# Changing a minibinder against a DUF1018 protein

The target is a DUF1018 domain-containing protein from Methylococcaceae, or possibly one domain of it.

Target sequence: MSKKRFVQAVVIRSLPELPKLSAAINYAEGLWDGLTQHGYGADKGMPNENKDWYQALTSRQKKWFTGFWNAFNYKNNRNGAAMRWAQLGDLTPEEYKVIIEAAKKEAVKQLPSGQARKMAQGWLHEKRYQDYQPSKQTKVVEKTHVLMRLNNELKAIKKLYESSKSDALLKQIEKLEQAIRDARV

The starting binder, a 71-residue minibinder: SKEKLKKQLKIIEIILLLFFKTTNEFDDKIIKNSNDVKITSELLSEMNDFKQDFLESLFDYVDIIKEEDKQ

Predicted starting complex, target first:
């Protein structure tokens, strides 16, 4: 655990009891300094961060990580990214392709003004490459959209039916009501 | 006249059903062609705003022709 993450965790837990953010930060930093002075925290969180994780990769992992690093094209904290790459283990070519294609899309994604890009370490750890999988996104968006669209269409058709009393509109109403029941299952 | 209103409502019915067929096809293309959930949701939201504007105008016209038929 790094000093930064420790301070963040302590600050979050302390805010209800301390009146100012600066006081919570000072309290958390004081705890960190005291614990590290007695040999706690730093050693448990630091040994993996000091290791050269790129050099620990196999030749195949180095080749594929280099491809990822260049495709992601936000070159910040390479060692942390290599650590997370090692944690993926042996990737199949298909799994690697998914990550590379997602990294390319992430590299060209437009962000709101003033928003920083997510670093490769966090992006890999959170499995953010899965956000680019078309079948997952299609299913989530399609289900939500389908229900909204069916209900909106039904409302409009019913409103016109009030004026026209058309048999064609009545049949469309029945079709839409059945489609809504089917989509909710 | 009531014959005129009946003909106008039949035309409006055809327009409304065609409108939904066309906009549903467009929405389906947005879903199929997008890999970004946020962009897809924004485009579908813009389409929904367009649909609501169209429907409001269509039913304003329905109200006008129904009021004209009472005279």
């Amino acid at each position: 655990m790094s000093k930064k993450r420790f301070v963040q965790a302590v600050v979050i837990r302390s805010l209800p009891e301390l009146p100012k953010l600066s006081a919570a930060i000072n309290y958390a930093e004081g705890l960190w300094d005291g614990l590290t002075q007695h040999g706690y925290g730093a050693d448990k969180g630091m040994p993996n961060e000091n290791k050269d994780w790129y050099q620990a990769l196999t030749s195949r992992q180095k080749k594929w990580f280099t491809g990822f690093w260049n495709a992601f094209n936000y070159k910040n904290n390479r060692n942390g990214a290599a650590m997370r790459w090692a944690q993926l283990g042996d990737l199949t070519p298909e799994e690697y392709k998914v990550i590379i294609e997602a990294a390319k899309k992430e590299a060209v994604k437009q962000l709101p003004s003033g928003q920083a890009r997510k670093m490769a370490q966090g992006w890999l750890h959170e499995k953010r490459y899965q956000d680019y999988q078309p079948s997952k996104q299609t299913k989530v968006v399609e289900k939500t959209h389908v229900l909204m669209r069916l209900n909106n269409e039904l409302k409009a058709i019913k409103k016109l039916y009030e004026s026209s009393k058309s048999d064609a509109l009545l049949k469309q109403i029945e079709k839409l009501e059945q489609a809504i029941r089917d989509a909710r299952v | 006249s009531k014959e005129k209103l009946k003909k106008q409502l039949k035309i409006i019915e055809i327009i409304l059903l065609l409108f939904f067929k066309t906009t549903n096809e467009f929405d389906d293309k947005i879903i199929k062609n997008s890999n970004d959930v946020k962009i897809t949701s924004e485009l579908l939201s813009e389409m929904n705003d367009f649909k609501q504007d169209f429907l409001e105008s269509l039913f304003d016209y329905v109200d006008i022709i129904k009021e004209e038929d009472k005279q």

The site is a largely helical stretch of the target from Pro134 to Gln172. Polar His145, Arg149 and Glu153 lie midway along it, followed by nonpolar Ala156, Ile157, Leu160 and Leu169. Two binder helices lie against it. All structures and changes in binding here are predicted, not measured.

## Phe20 to Leu, Asn24 to Val

Q: What happens when the binder's first helix takes Phe20 to Leu and Asn24 to Val?

A: Predicted binding is much weaker. The pose shifts, and Leu20 keeps the target's Glu153 and Ile157 but loses Ala156. Val24 still rests against the target's Arg149 but cannot form Asn24's hydrogen bonds to Arg149 and Glu153, a plausible cost. The starting design remains the current lead.

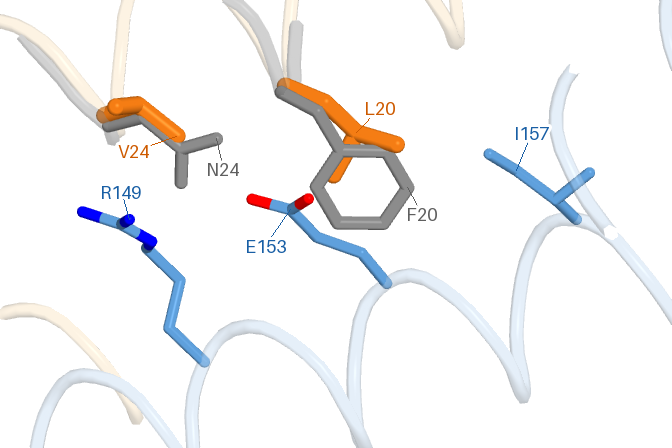
Phe20 to Leu and Asn24 to Val near Arg149, Glu153 and Ile157, with old side chains gray, new ones orange and target residues blue. Throughout, dashed lines are the polar contacts of just the one model drawn; the description keeps to bonds found in a majority of the models.

## Asn35 to Phe, Leu44 to Thr

Q: How about Asn35 to Phe in the binder's loop, with Leu44 to Thr in its second helix?

A: This is expected to be a much weaker binder, with no reliable placement on the target. Asn35 has no lasting contact to lose, whereas Leu44 lies against the target's His145. Smaller, more polar threonine may cover that ring less well, though either change could be responsible.

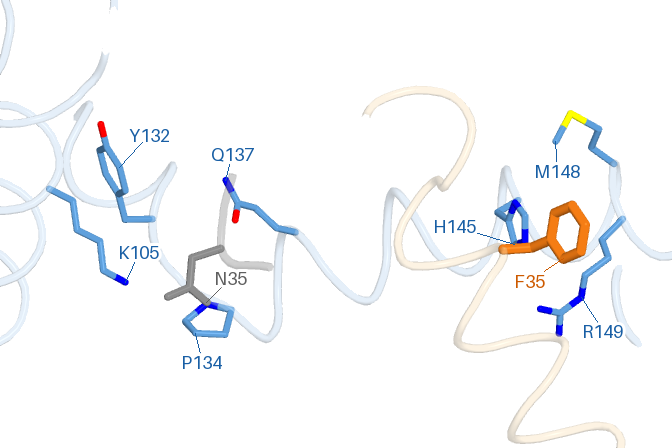
Asn35 to Phe, with target residues including Tyr132, Pro134 and Gln137.

## Thr22 to Ile, Phe50 to Tyr

Q: Do Thr22 to Ile and Phe50 to Tyr, one in each binder helix, matter?

A: Predicted binding is essentially unchanged. The pose shifts, but neither position steadily touches the target before or after, which probably explains the tolerance. Neither change is kept.

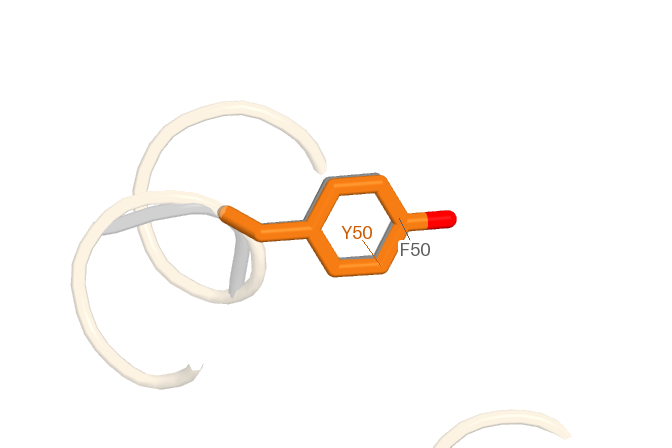
Phe50 to Tyr, with no target residue close enough to draw.

## Asp27 to Asn, Val62 to Leu

Q: What follows from Asp27 to Asn in the first helix and Val62 to Leu in the second?

A: The predicted effect is strongly negative, and the binder's position becomes uncertain. Asp27 hydrogen-bonds to the target's His145, and asparagine removes a negative charge near its Arg149. Val62 only grazes the target's Leu160 and Ser163. Lost charge or added bulk could be the cause.

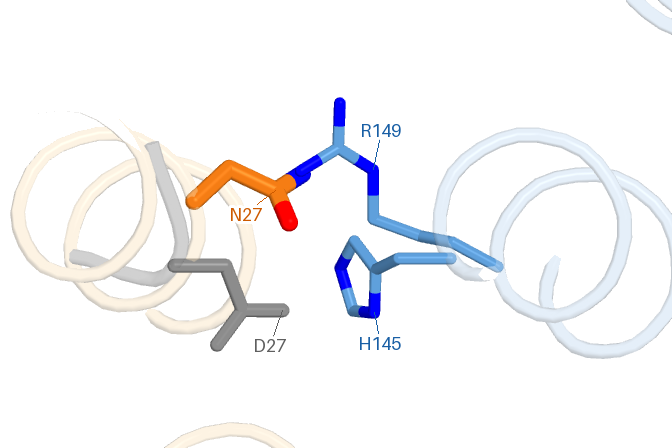
Asp27 to Asn near the target's His145 and Arg149.

## Glu13 to Ile, Phe59 to Asp

Q: Suppose the binder takes Glu13 to Ile and Phe59 to Asp?

A: Predicted binding is far weaker, and no dependable pose emerges. Glu13, in the first helix, hydrogen-bonds to the target's Ser166 and leans on Leu169. Phe59, in the second, covers the target's Ala156, Lys159 and Leu160. Isoleucine cannot make that bond, and aspartate puts charge on a largely greasy patch, so both may hurt.

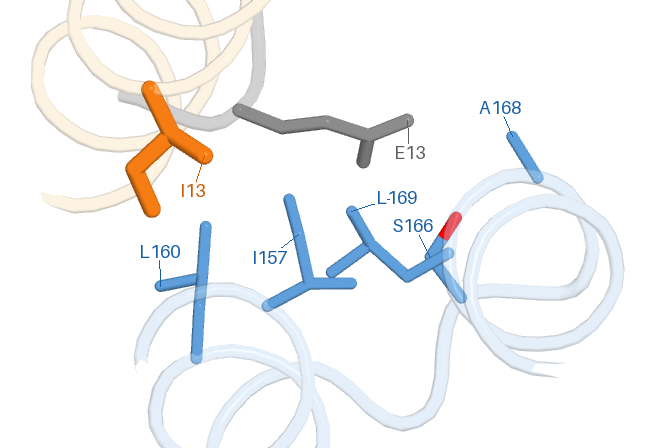
Glu13 to Ile, with target residues including Leu160, Ser166 and Leu169.

## Leu17 to Tyr, Phe20 to Asn

Q: How does the first helix take Leu17 to Tyr with Phe20 to Asn?

A: The design is expected to be a far weaker binder and cannot be placed with confidence. Leu17 only brushes the target's Ile157, Leu169 and Gln172. Small, polar asparagine probably cannot replace Phe20's packing against Glu153, Ala156 and Ile157, though tyrosine's bulk may also interfere.

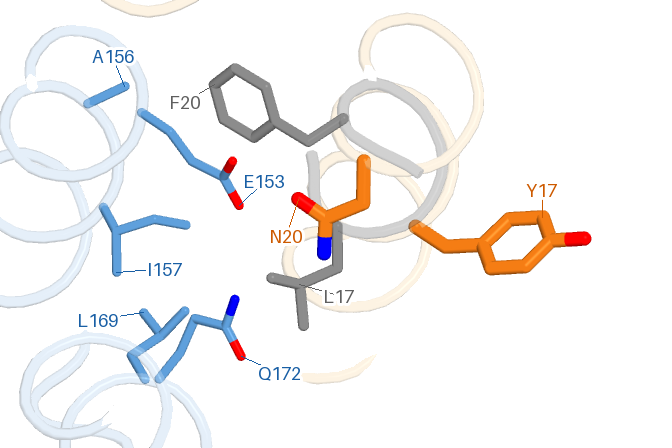
Leu17 to Tyr and Phe20 to Asn, with target residues including Ala156, Ile157 and Leu169.

## Asp27 to Glu, Val37 to Ala

Q: What comes of Asp27 to Glu in the first helix and Val37 to Ala in the second?

A: Predicted binding is stronger. Glu27 keeps the hydrogen bond to the target's His145 and, being longer, forms a salt bridge with Arg149. Ala37 stays against the target's Gln137 but leaves Val141. As the pose shifts, the binder's Leu16 loses Ile157 and its Asn48 loses a hydrogen bond to Asn152.

The salt bridge is a likely source of the gain, though neither change is tested alone. This design becomes the current lead.

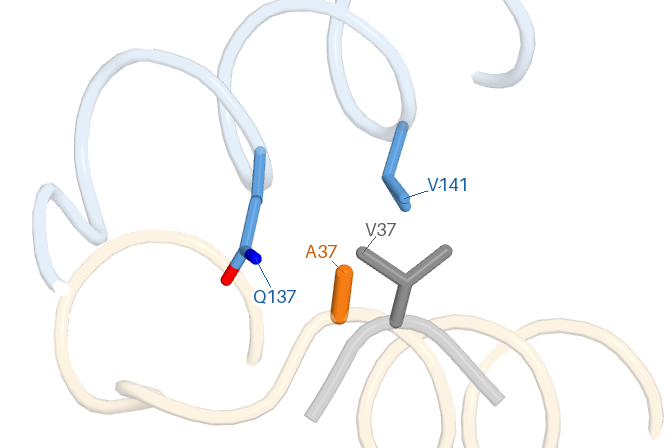
Val37 to Ala near the target's Gln137 and Val141.

## Ile31 to Met, Thr40 to Met

Q: What about Ile31 to Met in the first helix and Thr40 to Met in the second?

A: The predicted effect is positive. Ile31 lies against the target's Glu142, and in the shifted pose Met31 also reaches His145 and Val146. Met40 keeps Thr40's contact with the target's Val141 and adds Thr138. Long, flexible, nonpolar side chains seem to fill this end of the interface better. Both join the current lead.

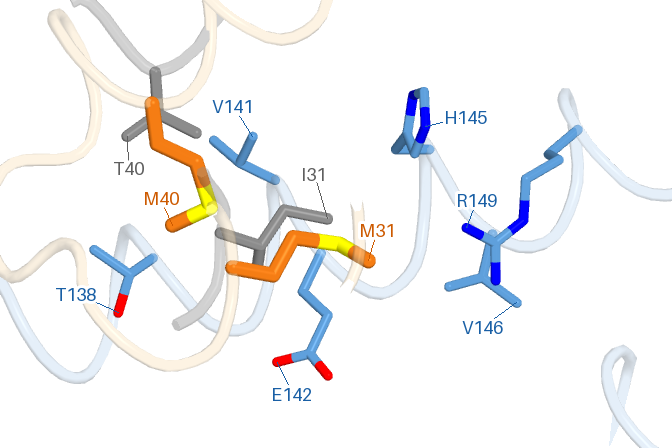
Ile31 to Met and Thr40 to Met, with target residues including Thr138, Val141, His145 and Val146.

## Ile12 to Val, Phe20 to Ile

Q: What do Ile12 to Val and Phe20 to Ile do to the first helix's hold?

A: Predicted binding stays about level, so the current lead stands. Val12 still meets the target's Leu160, and Ile20 keeps Glu153 and Ile157 while losing Ala156. The binder's Leu16 regains Ile157, and its Asn24 adds a hydrogen bond to Arg149 involving the backbone.

An aromatic ring at position 20 therefore looks dispensable. Leu20 also loses Ala156, which suggests that Val24 matters more in that earlier design.

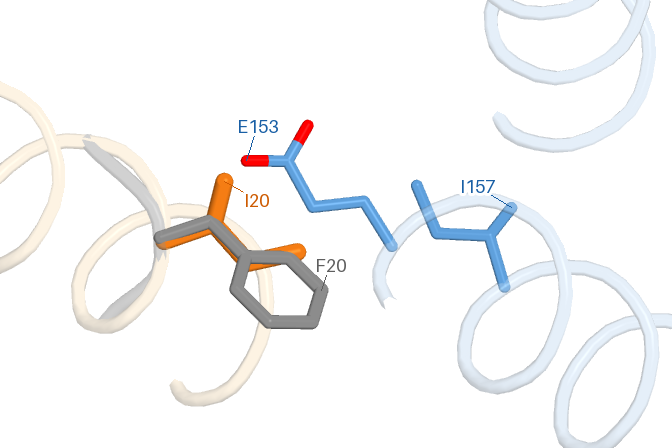
Phe20 to Ile near the target's Glu153 and Ile157.

## Glu13 to Leu, Glu27 to Asp

Q: And if the first helix takes Glu13 to Leu and Glu27 to Asp?

A: The predicted effect is heavily negative, leaving no trustworthy pose. Leucine cannot hydrogen-bond to the target's Ser166, and shorter aspartate may fall short of Arg149. Since the starting design docks with Asp27, suspicion falls mainly on Leu13 or on the combination.

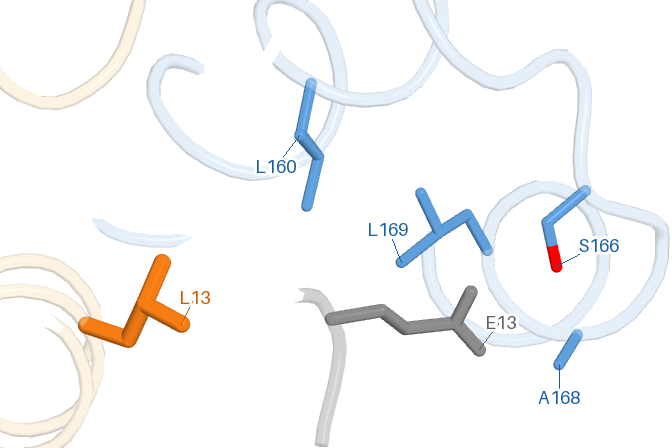
Glu13 to Leu near the target's Leu160, Ser166, Ala168 and Leu169.

## Asn24 to Arg, Asn48 to Asp

Q: What is the effect of adding charges with Asn24 to Arg and Asn48 to Asp?

A: The predicted effect is neutral, and neither is kept. In the first helix, Arg24 trades hydrogen bonds for a salt bridge with the target's Glu153, but sits close to the like-charged Arg149, so attraction and repulsion may cancel. Position 48, in the second helix, merely skims the target's His145 and Met148 either way. The binder's Leu16 picks up Ile157, and its Leu17 picks up Gln172.

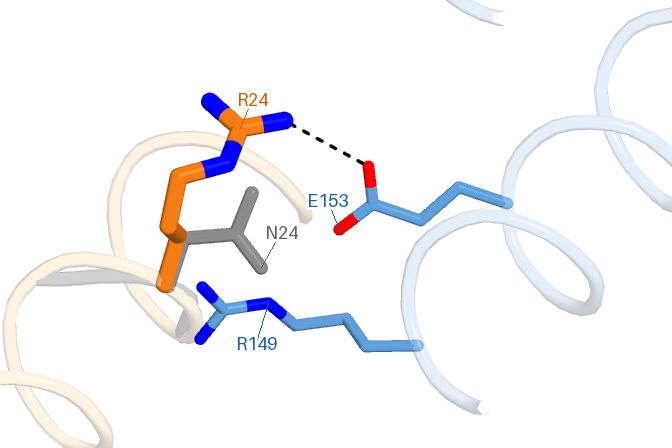
Asn24 to Arg near the target's Arg149 and Glu153.

## Asn48 to Tyr, Phe59 to Gly

Q: How does the second helix respond to Asn48 to Tyr and Phe59 to Gly?

A: Predicted binding is much weaker, with the docking left unresolved. Glycine removes the ring covering the target's Ala156, Lys159 and Leu160, and tends to loosen helices. That fits the Asp59 result, although Tyr48 could also crowd the target's His145 and Met148.

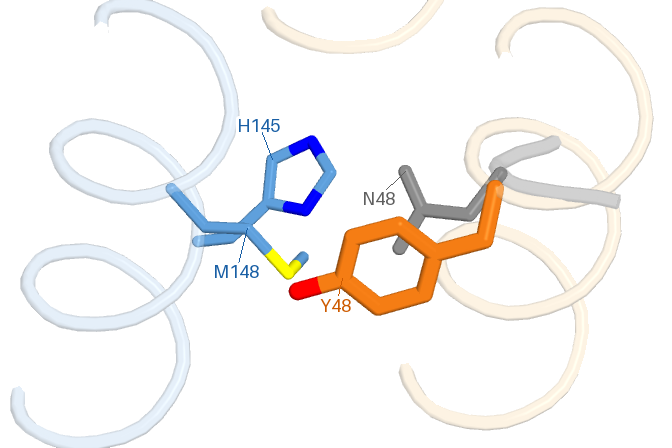
Asn48 to Tyr near the target's His145 and Met148.

## Glu13 to Tyr, Asp28 to Tyr

Q: Where do Glu13 to Tyr and Asp28 to Tyr, both in the first helix, lead?

A: They give what is expected to be a much weaker binder. Tyr13 spreads over the target's Ile157, Leu160 and Leu169 but loses the bond to Ser166. Tyr28 gives up the salt bridge to Arg149 and finds no steady partner.

The pose shifts, parting the binder's Leu16 from Leu160 and Phe20 from Ala156, and breaking Asn24's hydrogen bond to Arg149. The new packing apparently cannot repay these losses.

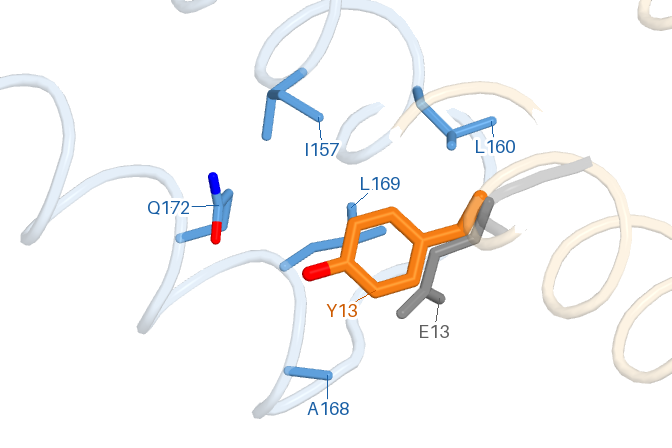
Glu13 to Tyr, with target residues including Ile157, Leu160 and Leu169.

## Met31 to Arg, Leu44 to Asp

Q: What results from Met31 to Arg and Leu44 to Asp, one in each helix?

A: The predicted effect is sharply negative, and the binder adopts a different pose. Arg31 hydrogen-bonds to the target's His145, but loses Glu142 and Val146 and brings positive charge near Arg149. Asp44 hardly reaches His145. Nonpolar cover seems to suit these positions better than these charges do.

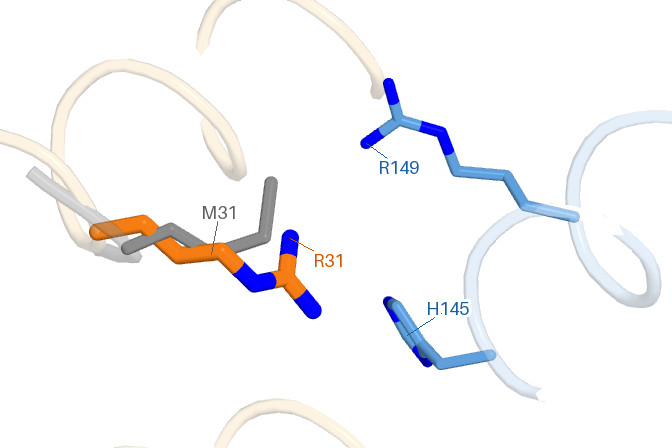
Met31 to Arg near the target's His145 and Arg149.

## Leu9 to Phe, Met31 to Phe

Q: How does the first helix fare with Leu9 to Phe and Met31 to Phe?

A: Predicted binding is much the same. Phe9 lies against the target's Ser163 and Ser164, and Phe31 against Glu142, His145 and Val146, just as their predecessors do. The binder's Leu17 gains Gln172. Both positions appear to accept another large nonpolar side chain, but the current lead stays.

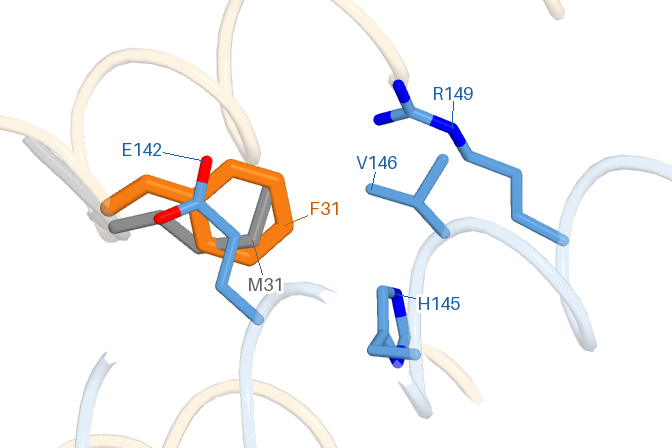
Met31 to Phe near the target's Glu142, His145, Val146 and Arg149.

## Glu13 to Leu, Leu44 to Thr

Q: What happens when Glu13 to Leu is paired with Leu44 to Thr?

A: Predicted binding is far weaker. Leu13 touches the target's Leu160 and Leu169 but lacks the bond to Ser166. Thr44 still meets His145, so its contacts reveal no clear cost.

The binder's Asn35 gains a hydrogen bond to the backbone of the target's Asp131, but Leu16 loses Leu160, Phe20 loses Ala156 and Met31 loses Val146. As with Tyr13, replacing the glutamate may unsettle neighbouring packing.

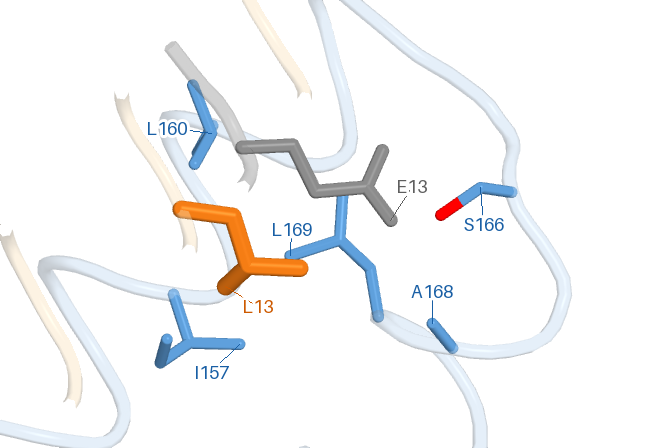
Glu13 to Leu, with target residues including Leu160, Ser166 and Leu169.

## What this target wants

The best design carries Asp27 to Glu, Ile31 to Met, Val37 to Ala and Thr40 to Met. It is expected to be a much stronger binder than the start, and its interface is modelled with confidence.

Final sequence: SKEKLKKQLKIIEIILLLFFKTTNEFEDKIMKNSNDAKIMSELLSEMNDFKQDFLESLFDYVDIIKEEDKQ

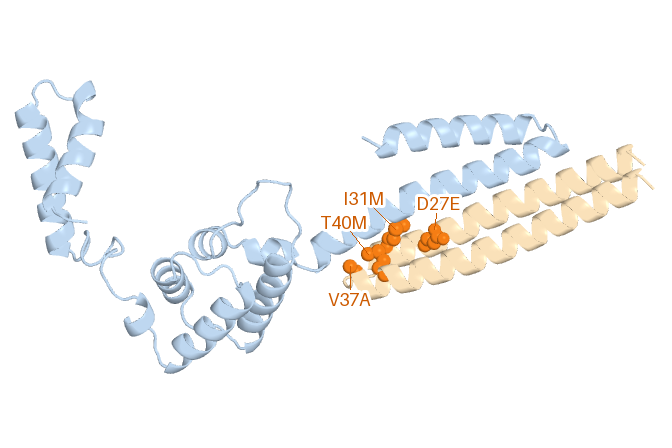
The final complex, with the target pale blue, the binder pale orange and side chains that differ from the start as orange spheres.

The predictions favor a polar centre. The binder's Glu27 and Asp28 pair with the target's Arg149, Glu27 also bonds to His145, and Asn24 bridges Arg149 and Glu153, with arginine tolerated in its place. Farther along, the binder's Glu13 bonds to Ser166 and its Lys66 to Ser163.

On either side, they favor nonpolar packing. Methionine or phenylalanine suits binder position 31, while Met40 covers the target's Thr138 and Val141, Leu44 meets His145, and a small Ala37 suffices near Gln137. The patch from Ala156 to Leu160 takes the binder's Ile12, Leu16, Leu55, Phe59 and phenylalanine or isoleucine at position 20.

They disfavor replacing the binder's Glu13 with a nonpolar or aromatic residue, removing acids near the target's Arg149, putting arginine at position 31, or making positions 20, 44 and 59 small and polar. Because every change comes paired with another, each single-position preference remains an inference.